User: What surface of the target, a SAM-dependent methyltransferase from Peptoniphilaceae, does this 69-residue minibinder cover?
Target: MDYQIYFIPTPIGNLEDMTIRAINTLKKVDIIACEDTRESKKLLDYYEINKPLTSYHKFNETSKSIEIIENVKEGKTYGVITDQGMPGISDPGHILIKQCIEENVSYTILPT
Starting binder: QRRRRGLSREEEIREYYYYQYYHYLYILYYILKDDKKEGGTEKGKKKSKKLKKKAKKNFIKQIKDYINN

Predicted starting complex, target first:
């Protein structure tokens, strides 16, 4: 894995258009963070991705970002599924991205 | 981007660069916004400069990795 955190943007309301790269990345990460774990699990089951899920949304983003940063520094990798395709602009992703920059955590945003 | 959208590899790279560049500009804007809140102190200037440098490095790395893969 070349990065500690992989952001996987999804089209609005259309998770069926996930790229092969996104699917393969999610199969390799240790933990998947997503806003709605119930909805994401449906898609992940369809793609046969069997990974631990954790919630990450605007109401827990501060505490979850700290947890994620600590875990990746200990050797875990994360896939972070976002709903709007542009992390850091209008969703909870910008706090985590800023923390990655501050803490020298490598991240990338996968193309959609 | 999705496969089979009629885009050449060059067009895919351009689209990815544009996507990452807007994200990078947003991070720079956010760093500038935090710098104003610190009132232009020497500590705030040093932190802001460090963050801008790190953000640029990460943007360049993402583009290079995409082009080479």
């Amino acid at each position: 894995m070349d990065y500690q955190i992989y952001f996987i943007p999804t089209p609005i309301g259309n998770l069926e258009d996930m790229t092969i790269r996104a699917i393969n990345t999610l199969k390799k990460v240790d933990i998947i963070a997503c806003e709605d774990t119930r909805e994401s699990k449906k898609l992940l089951d369809y793609y046969e991705i069997n990974k631990p899920l954790t919630s990450y949304h605007k109401f827990n983003e501060t505490s979850k970002s700290i947890e994620i940063i600590e875990n990746v520094k200990e050797g875990k990798t994360y896939g972070v599924i976002t709903d709007q395709g542009m992390p850091g602009i209008s969703d909870p992703g910008h706090i985590l991205i800023k923390q990655c920059i501050e803490e020298n955590v490598s991240y990338t945003i996968l193309p959609t | 981007q999705r496969r089979r959208r009629g885009l050449s590899r060059e067009e895919e790279i351009r689209e990815y660069y544009y996507y990452q560049y807007y994200h990078y500009l947003y991070i720079l804007y956010y760093i500038l916004k935090d710098d104003k809140k610190e009132g232009g102190t020497e500590k705030g200037k040093k932190k802001s400069k460090k963050l801008k440098k790190k953000a640029k490095k990460n943007f360049i790395k993402q583009i290079k990795d995409y082009i080479n893969n």

Advisor: The site takes in a target helix running through His94 to Glu102, the strand from Tyr107 to Ile109, and loops bearing Tyr3, Pro87, Ile89 and Pro111. Every structure and effect here is computed, not measured, with outcomes drawn from comparing predicted interfaces. Each candidate is judged against the template, the best design so far.

User: The first mutation is p.Arg3His, in the binder's opening loop. The starting binder has no reliable placement, so Arg3 has no known partner. True or false: candidate and template are predicted to bind about equally?

Advisor: True. The candidate cannot be placed reliably either, and the template stays.

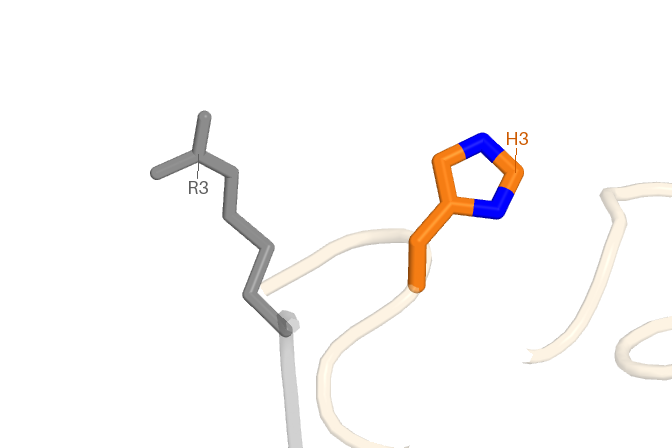
Close-up of p.Arg3His, with no target residue near enough to draw; close-ups show old side chains in gray, new ones in orange and target residues in blue. The close-ups each come from a single predicted structure, whose polar contacts are dashed; the text goes by what most predictions agree on, which may be fewer bonds.

User: Tell me whether p.Tyr66Phe, at a residue of the binder's second helix with no established contacts, improves predicted affinity.

Advisor: No, it holds about steady. Removing the hydroxyl leaves the placement unresolved, and the mutation is not kept.

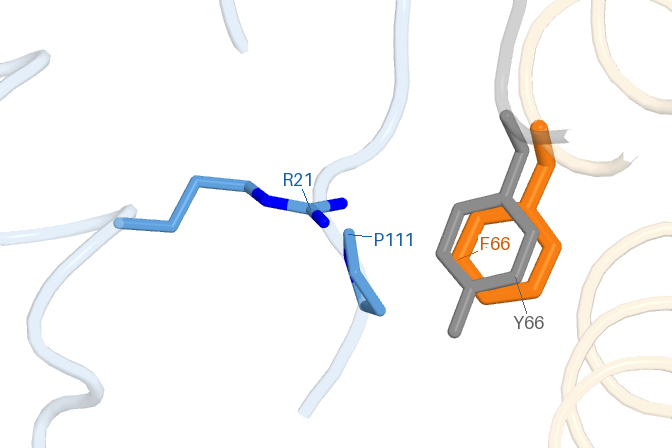
Close-up of p.Tyr66Phe with target Arg21 and Pro111.

User: Is p.Tyr19Gly an improvement? Tyr19, in the binder's first helix, also lacks assigned partners.

Advisor: No, it is predicted to be on par. With or without the ring, the docking is uncertain, so the template stands.

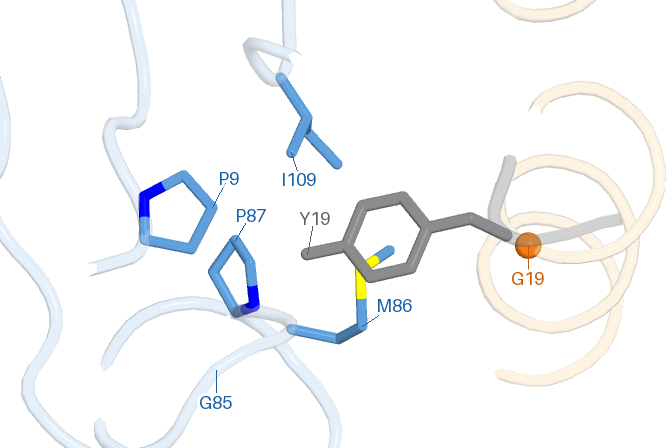
Close-up of p.Tyr19Gly with target Met86, Pro87 and Ile109.

User: Claim: pairing p.Tyr19Gln with p.Gln20Glu, at first-helix neighbors without known contacts, leaves predicted binding about equal. True or false?

Advisor: True. These polar side chains yield no dependable interface, and neither is kept.

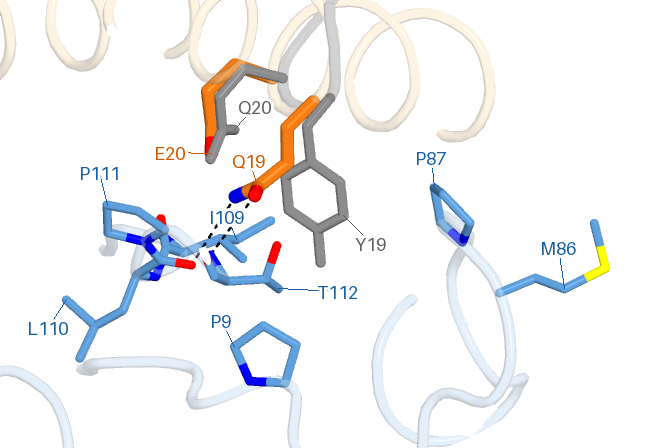
Close-up of p.Tyr19Gln and p.Gln20Glu with target Ile109, Leu110 and Pro111.

User: Does p.Tyr16Phe, at another first-helix residue with no assigned partner, raise predicted affinity?

Advisor: No, it stays about level, and the template is unchanged. With the binder still unplaced, this says little about the hydroxyl's worth.

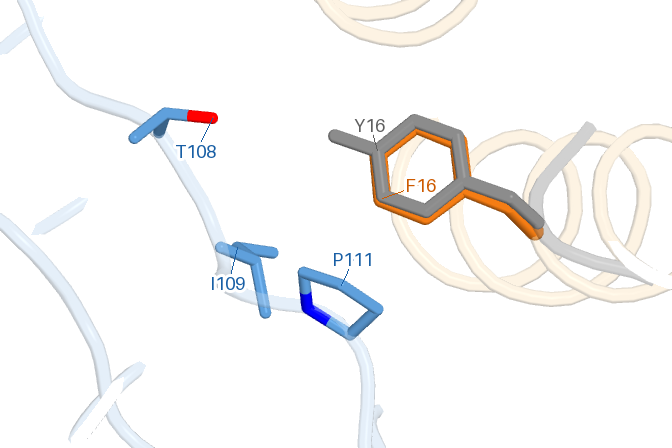
Close-up of p.Tyr16Phe with target Thr108, Ile109 and Pro111.

User: Is p.Gln1Ser with p.Ala55Tyr an improvement? They alter the binder's tip and second helix, neither with established contacts.

Advisor: No, the pair is predicted to be on par. Even with an added ring, no clear docking emerges, and both are dropped.

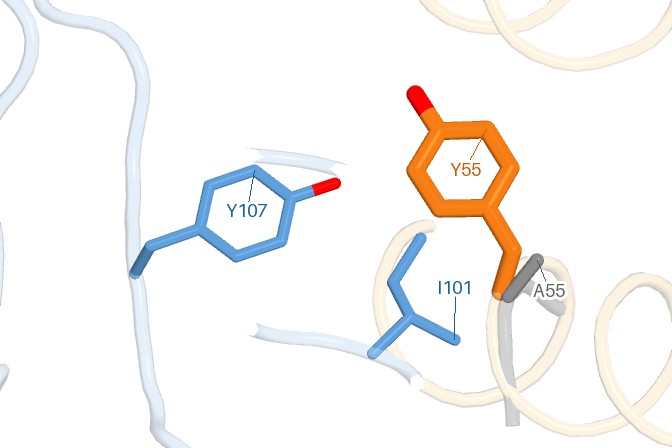
Close-up of p.Ala55Tyr with target Ile101 and Tyr107.

User: Next come p.Arg2His, p.Tyr19Ser, p.Ile27Val and p.Lys54Leu, across the opening loop and both helices, all without known partners. True or false: predicted binding is about equal?

Advisor: False; the candidate is predicted to bind worse and is discarded. Neither design is reliably placed, so contacts cannot explain the drop.

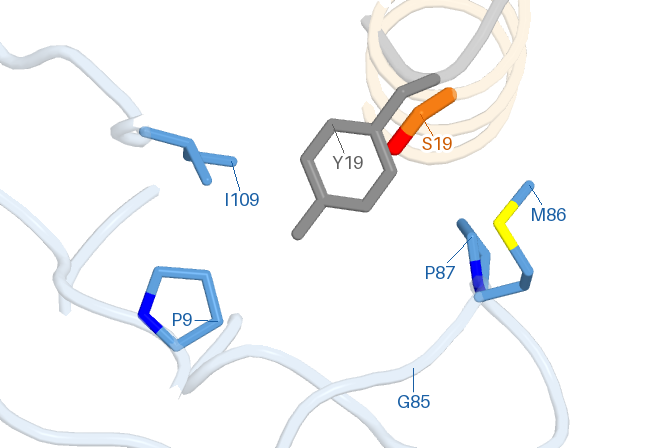
Close-up of p.Tyr19Ser with target Met86, Pro87 and Ile109.

User: Tell me whether p.Asp34Ala, p.Leu51Asp, p.Tyr66His and p.Asn69Met together improve affinity. They span both helices and the binder's tail, again without assigned contacts.

Advisor: No, predicted affinity drops, and the template stays. The docking remains uncertain, and no single mutation can be blamed.

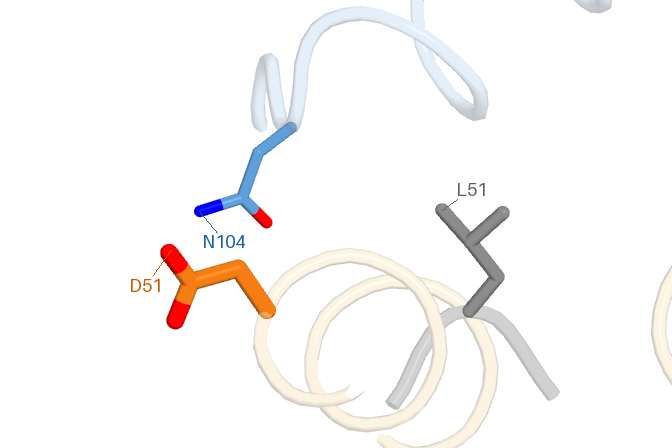
Close-up of p.Leu51Asp with target Asn104.

User: Is p.Tyr26Ile with p.Gln62Asn an improvement? There is one in each helix, and neither old residue has a known partner.

Advisor: Yes, a predicted improvement, and it becomes the template. The binder now has a credible placement. Its Ile26 rests on target Ile89, while its Asn62 lies against target Tyr3 and Thr108 and hydrogen-bonds to Thr108 and the Tyr107 backbone. A compact hydrophobe and a shorter amide may let both helices seat, though their contributions cannot be separated.

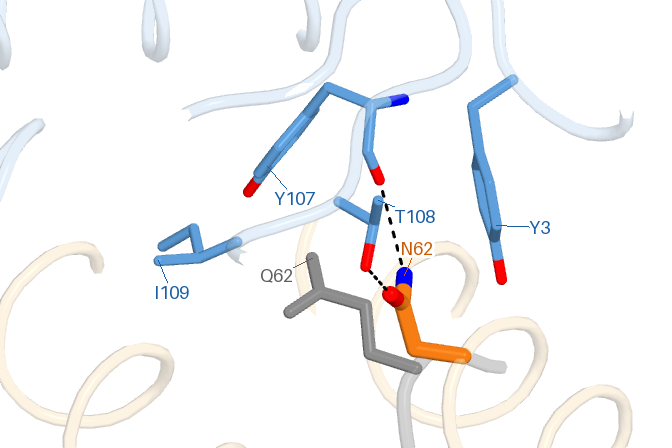
Close-up of p.Gln62Asn with target Tyr3, Tyr107 and Thr108.

User: Now p.Leu51Asp comes alone. In this template, Leu51 of the second helix leans on target Glu102. True or false: the two are predicted to bind about equally?

Advisor: False; the candidate is predicted to bind far worse and is dropped. The defined docking disappears. Aspartate probably sacrifices nonpolar packing while putting a negative charge beside the target's glutamate.

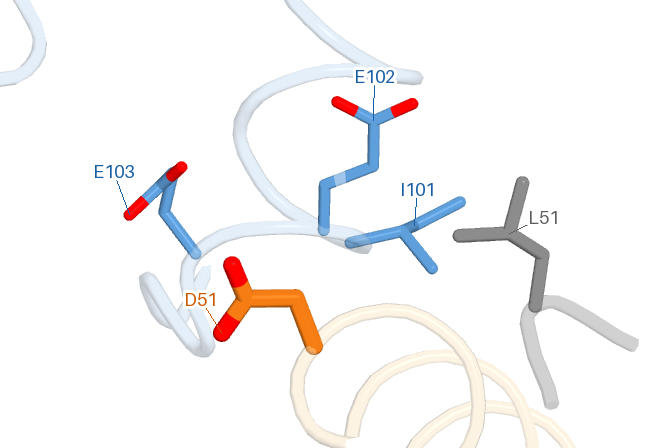
Close-up of p.Leu51Asp with target Ile101, Glu102 and Glu103.

User: Do p.Tyr16Trp, p.Tyr19Leu, p.Tyr30Leu and p.Leu51Pro improve affinity? Binder Tyr16 touches target Pro111, Tyr30 meets target His94, and Leu51 meets target Glu102. Binder Tyr19 covers target Ile109, Leu110 and Pro111, and hydrogen-bonds to the Leu110 backbone.

Advisor: No, predicted affinity falls steeply, so the template stands. The candidate has no reliable placement. Proline may disrupt the second helix, but the other mutations also disturb contact residues and could share the blame.

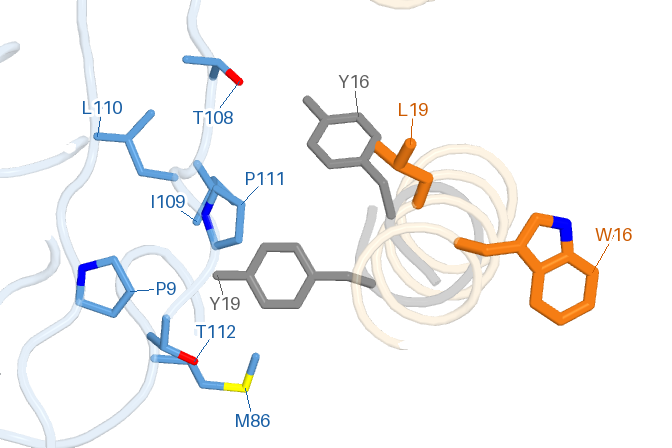
Close-up of p.Tyr19Leu and p.Tyr16Trp with target Ile109, Leu110 and Pro111.

User: Is p.Tyr19Asp with p.Lys47Ala an improvement? Tyr19 has those same contacts, and Lys47, in the second helix, forms a salt bridge with target Glu102.

Advisor: No, it is a predicted step backward and is not kept. The placement becomes uncertain again. A charge facing nonpolar target residues, the missing salt bridge, or both could be responsible.

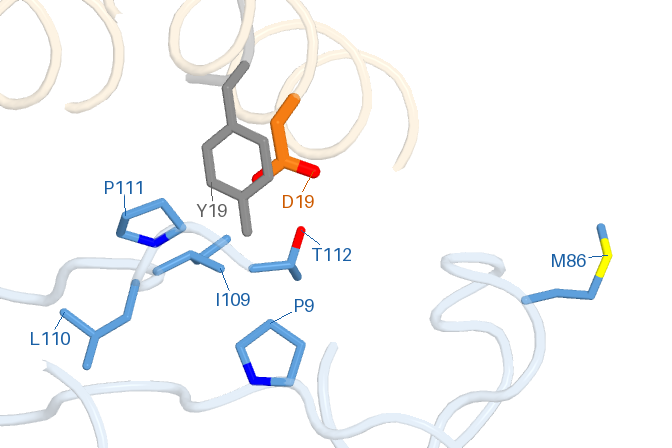
Close-up of p.Tyr19Asp with target Ile109, Leu110 and Pro111.

User: Claim: p.Tyr19Met, replacing that same ring over target Ile109 to Pro111, leaves predicted binding about equal. True or false?

Advisor: False; the candidate is predicted to bind better and becomes the template. Met19 touches only target Ile109, giving up the hydrogen bond, and binder Lys61 loses contact with target Tyr3. However, binder Tyr16 gains a hydrogen bond to the target's Ile109 backbone. Flexible, nonpolar methionine may let the helix settle more favorably against the strand.

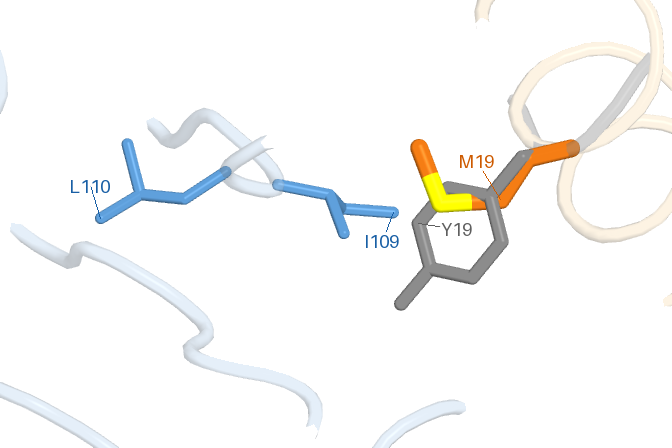
Close-up of p.Tyr19Met with target Ile109 and Leu110.

User: Tell me whether p.Arg4Tyr, p.Tyr16Phe, p.Tyr22Phe and p.Ile26Val improve affinity. Arg4, in the opening loop, grazes target Thr19 and Ile20. In the first helix, Tyr16 has its new hydrogen bond and touches target Pro111, Tyr22 brushes target Pro87 and Gly88, and Ile26 sits on target Ile89 and His94.

Advisor: No, predicted affinity drops, and the template stays. Binder Tyr4 has no lasting contact, and Phe16 keeps target Pro111 but cannot make the hydrogen bond. Binder Phe22 settles on target Met86 and Ile89, while Val26 only skims target Gly88 and Ile89. The lost bond and thinner packing plausibly outweigh any gain, though neither is isolated.

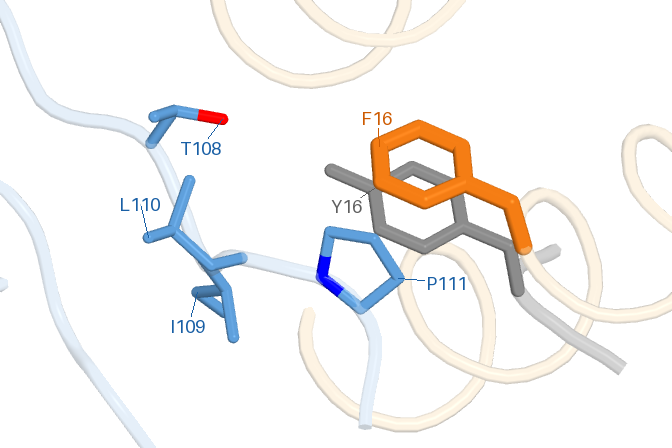
Close-up of p.Tyr16Phe with target Thr108, Ile109 and Pro111.

User: Is the combination of p.Arg3His, p.Gln20Phe, p.His23Asn and p.Asn58Ile an improvement? Binder Arg3 has no lasting contact. In the first helix, Gln20 grazes target Ile109, while His23 touches it and hydrogen-bonds to target His94. In the second, Asn58 lies against target Tyr107.

Advisor: Yes, a large predicted improvement, and all four enter the template. Binder Phe20 covers target Tyr107 and Ile109, Ile58 meets target Ile101 and Tyr107, and Leu51 now reaches target Ile101 too. Binder Asn23 keeps the Ile109 contact without the hydrogen bond, and His3 stays disengaged. Burying this hydrophobic patch under nonpolar side chains is the likely gain, but no mutation earns the credit alone.

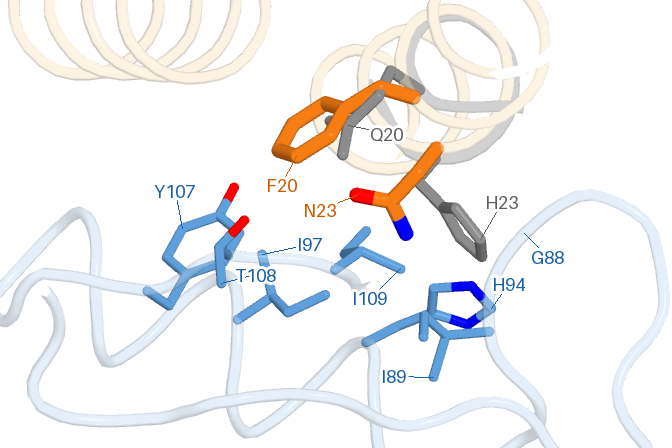
Close-up of p.His23Asn and p.Gln20Phe with target His94, Tyr107 and Ile109.

User: Binder Ser8, in the opening loop, has no persistent target contact. True or false: p.Ser8Thr leaves predicted binding about equal?

Advisor: True, and the template stays. Threonine finds no regular partner either, so its extra methyl probably has nothing to bury.

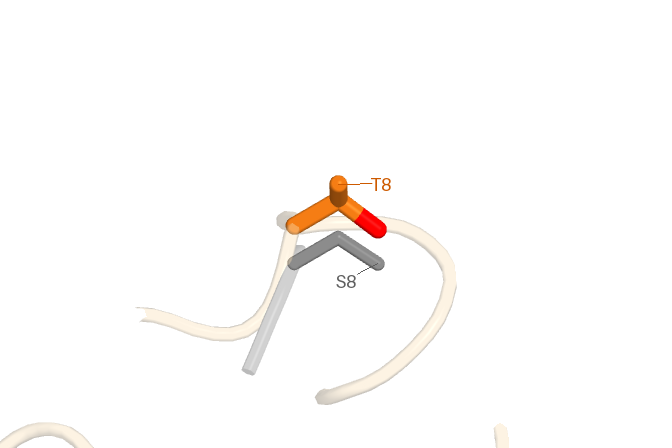
Close-up of p.Ser8Thr, with no target residue near enough to draw.

User: Which design comes out best, and what does this target want from a binder?

Advisor: The best carries p.Arg3His, p.Tyr19Met, p.Gln20Phe, p.His23Asn, p.Tyr26Ile, p.Asn58Ile and p.Gln62Asn. It is predicted to bind far better than the start, with a confidently modelled interface.
Final binder: QRHRRGLSREEEIREYYYMFYYNYLIILYYILKDDKKEGGTEKGKKKSKKLKKKAKKIFIKNIKDYINN

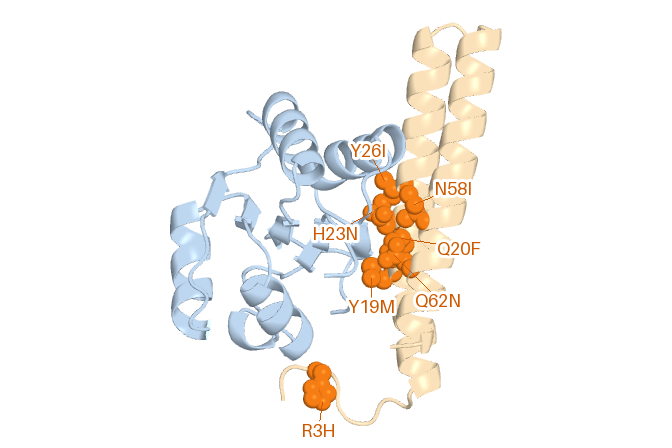
The whole final complex, with the target in pale blue, the binder in pale orange and side chains that differ from the start as orange spheres.

The predictions favor a nonpolar center contributed by both binder helices. Flexible Met19 and aromatic Phe20 cover target Ile109, with Asn23 alongside, and Phe20 and Ile58 share target Tyr107. Binder Leu51 and Ile58 cover target Ile101, while Ile26, Ile27 and Tyr30 gather around target His94. Further out, binder Tyr22 rests on target Pro87 and Gly88, and Tyr66 on target Pro111.

Around that center, they favor well-placed polar groups. Binder Tyr16 and Asn62 hydrogen-bond to target Thr108 and the strand's exposed backbone. Binder Asp34 forms a salt bridge with target Lys98, Lys54 hydrogen-bonds to target Asn104, and Asp65 to target Tyr3.

They argue most clearly against aspartate at binder position 51. Proline there, aspartate at 19, removing the Tyr16 hydroxyl and shrinking Ile26 also look unfavorable in the docked binder, though each comes with other mutations. Single substitutions in the opening loop offer little.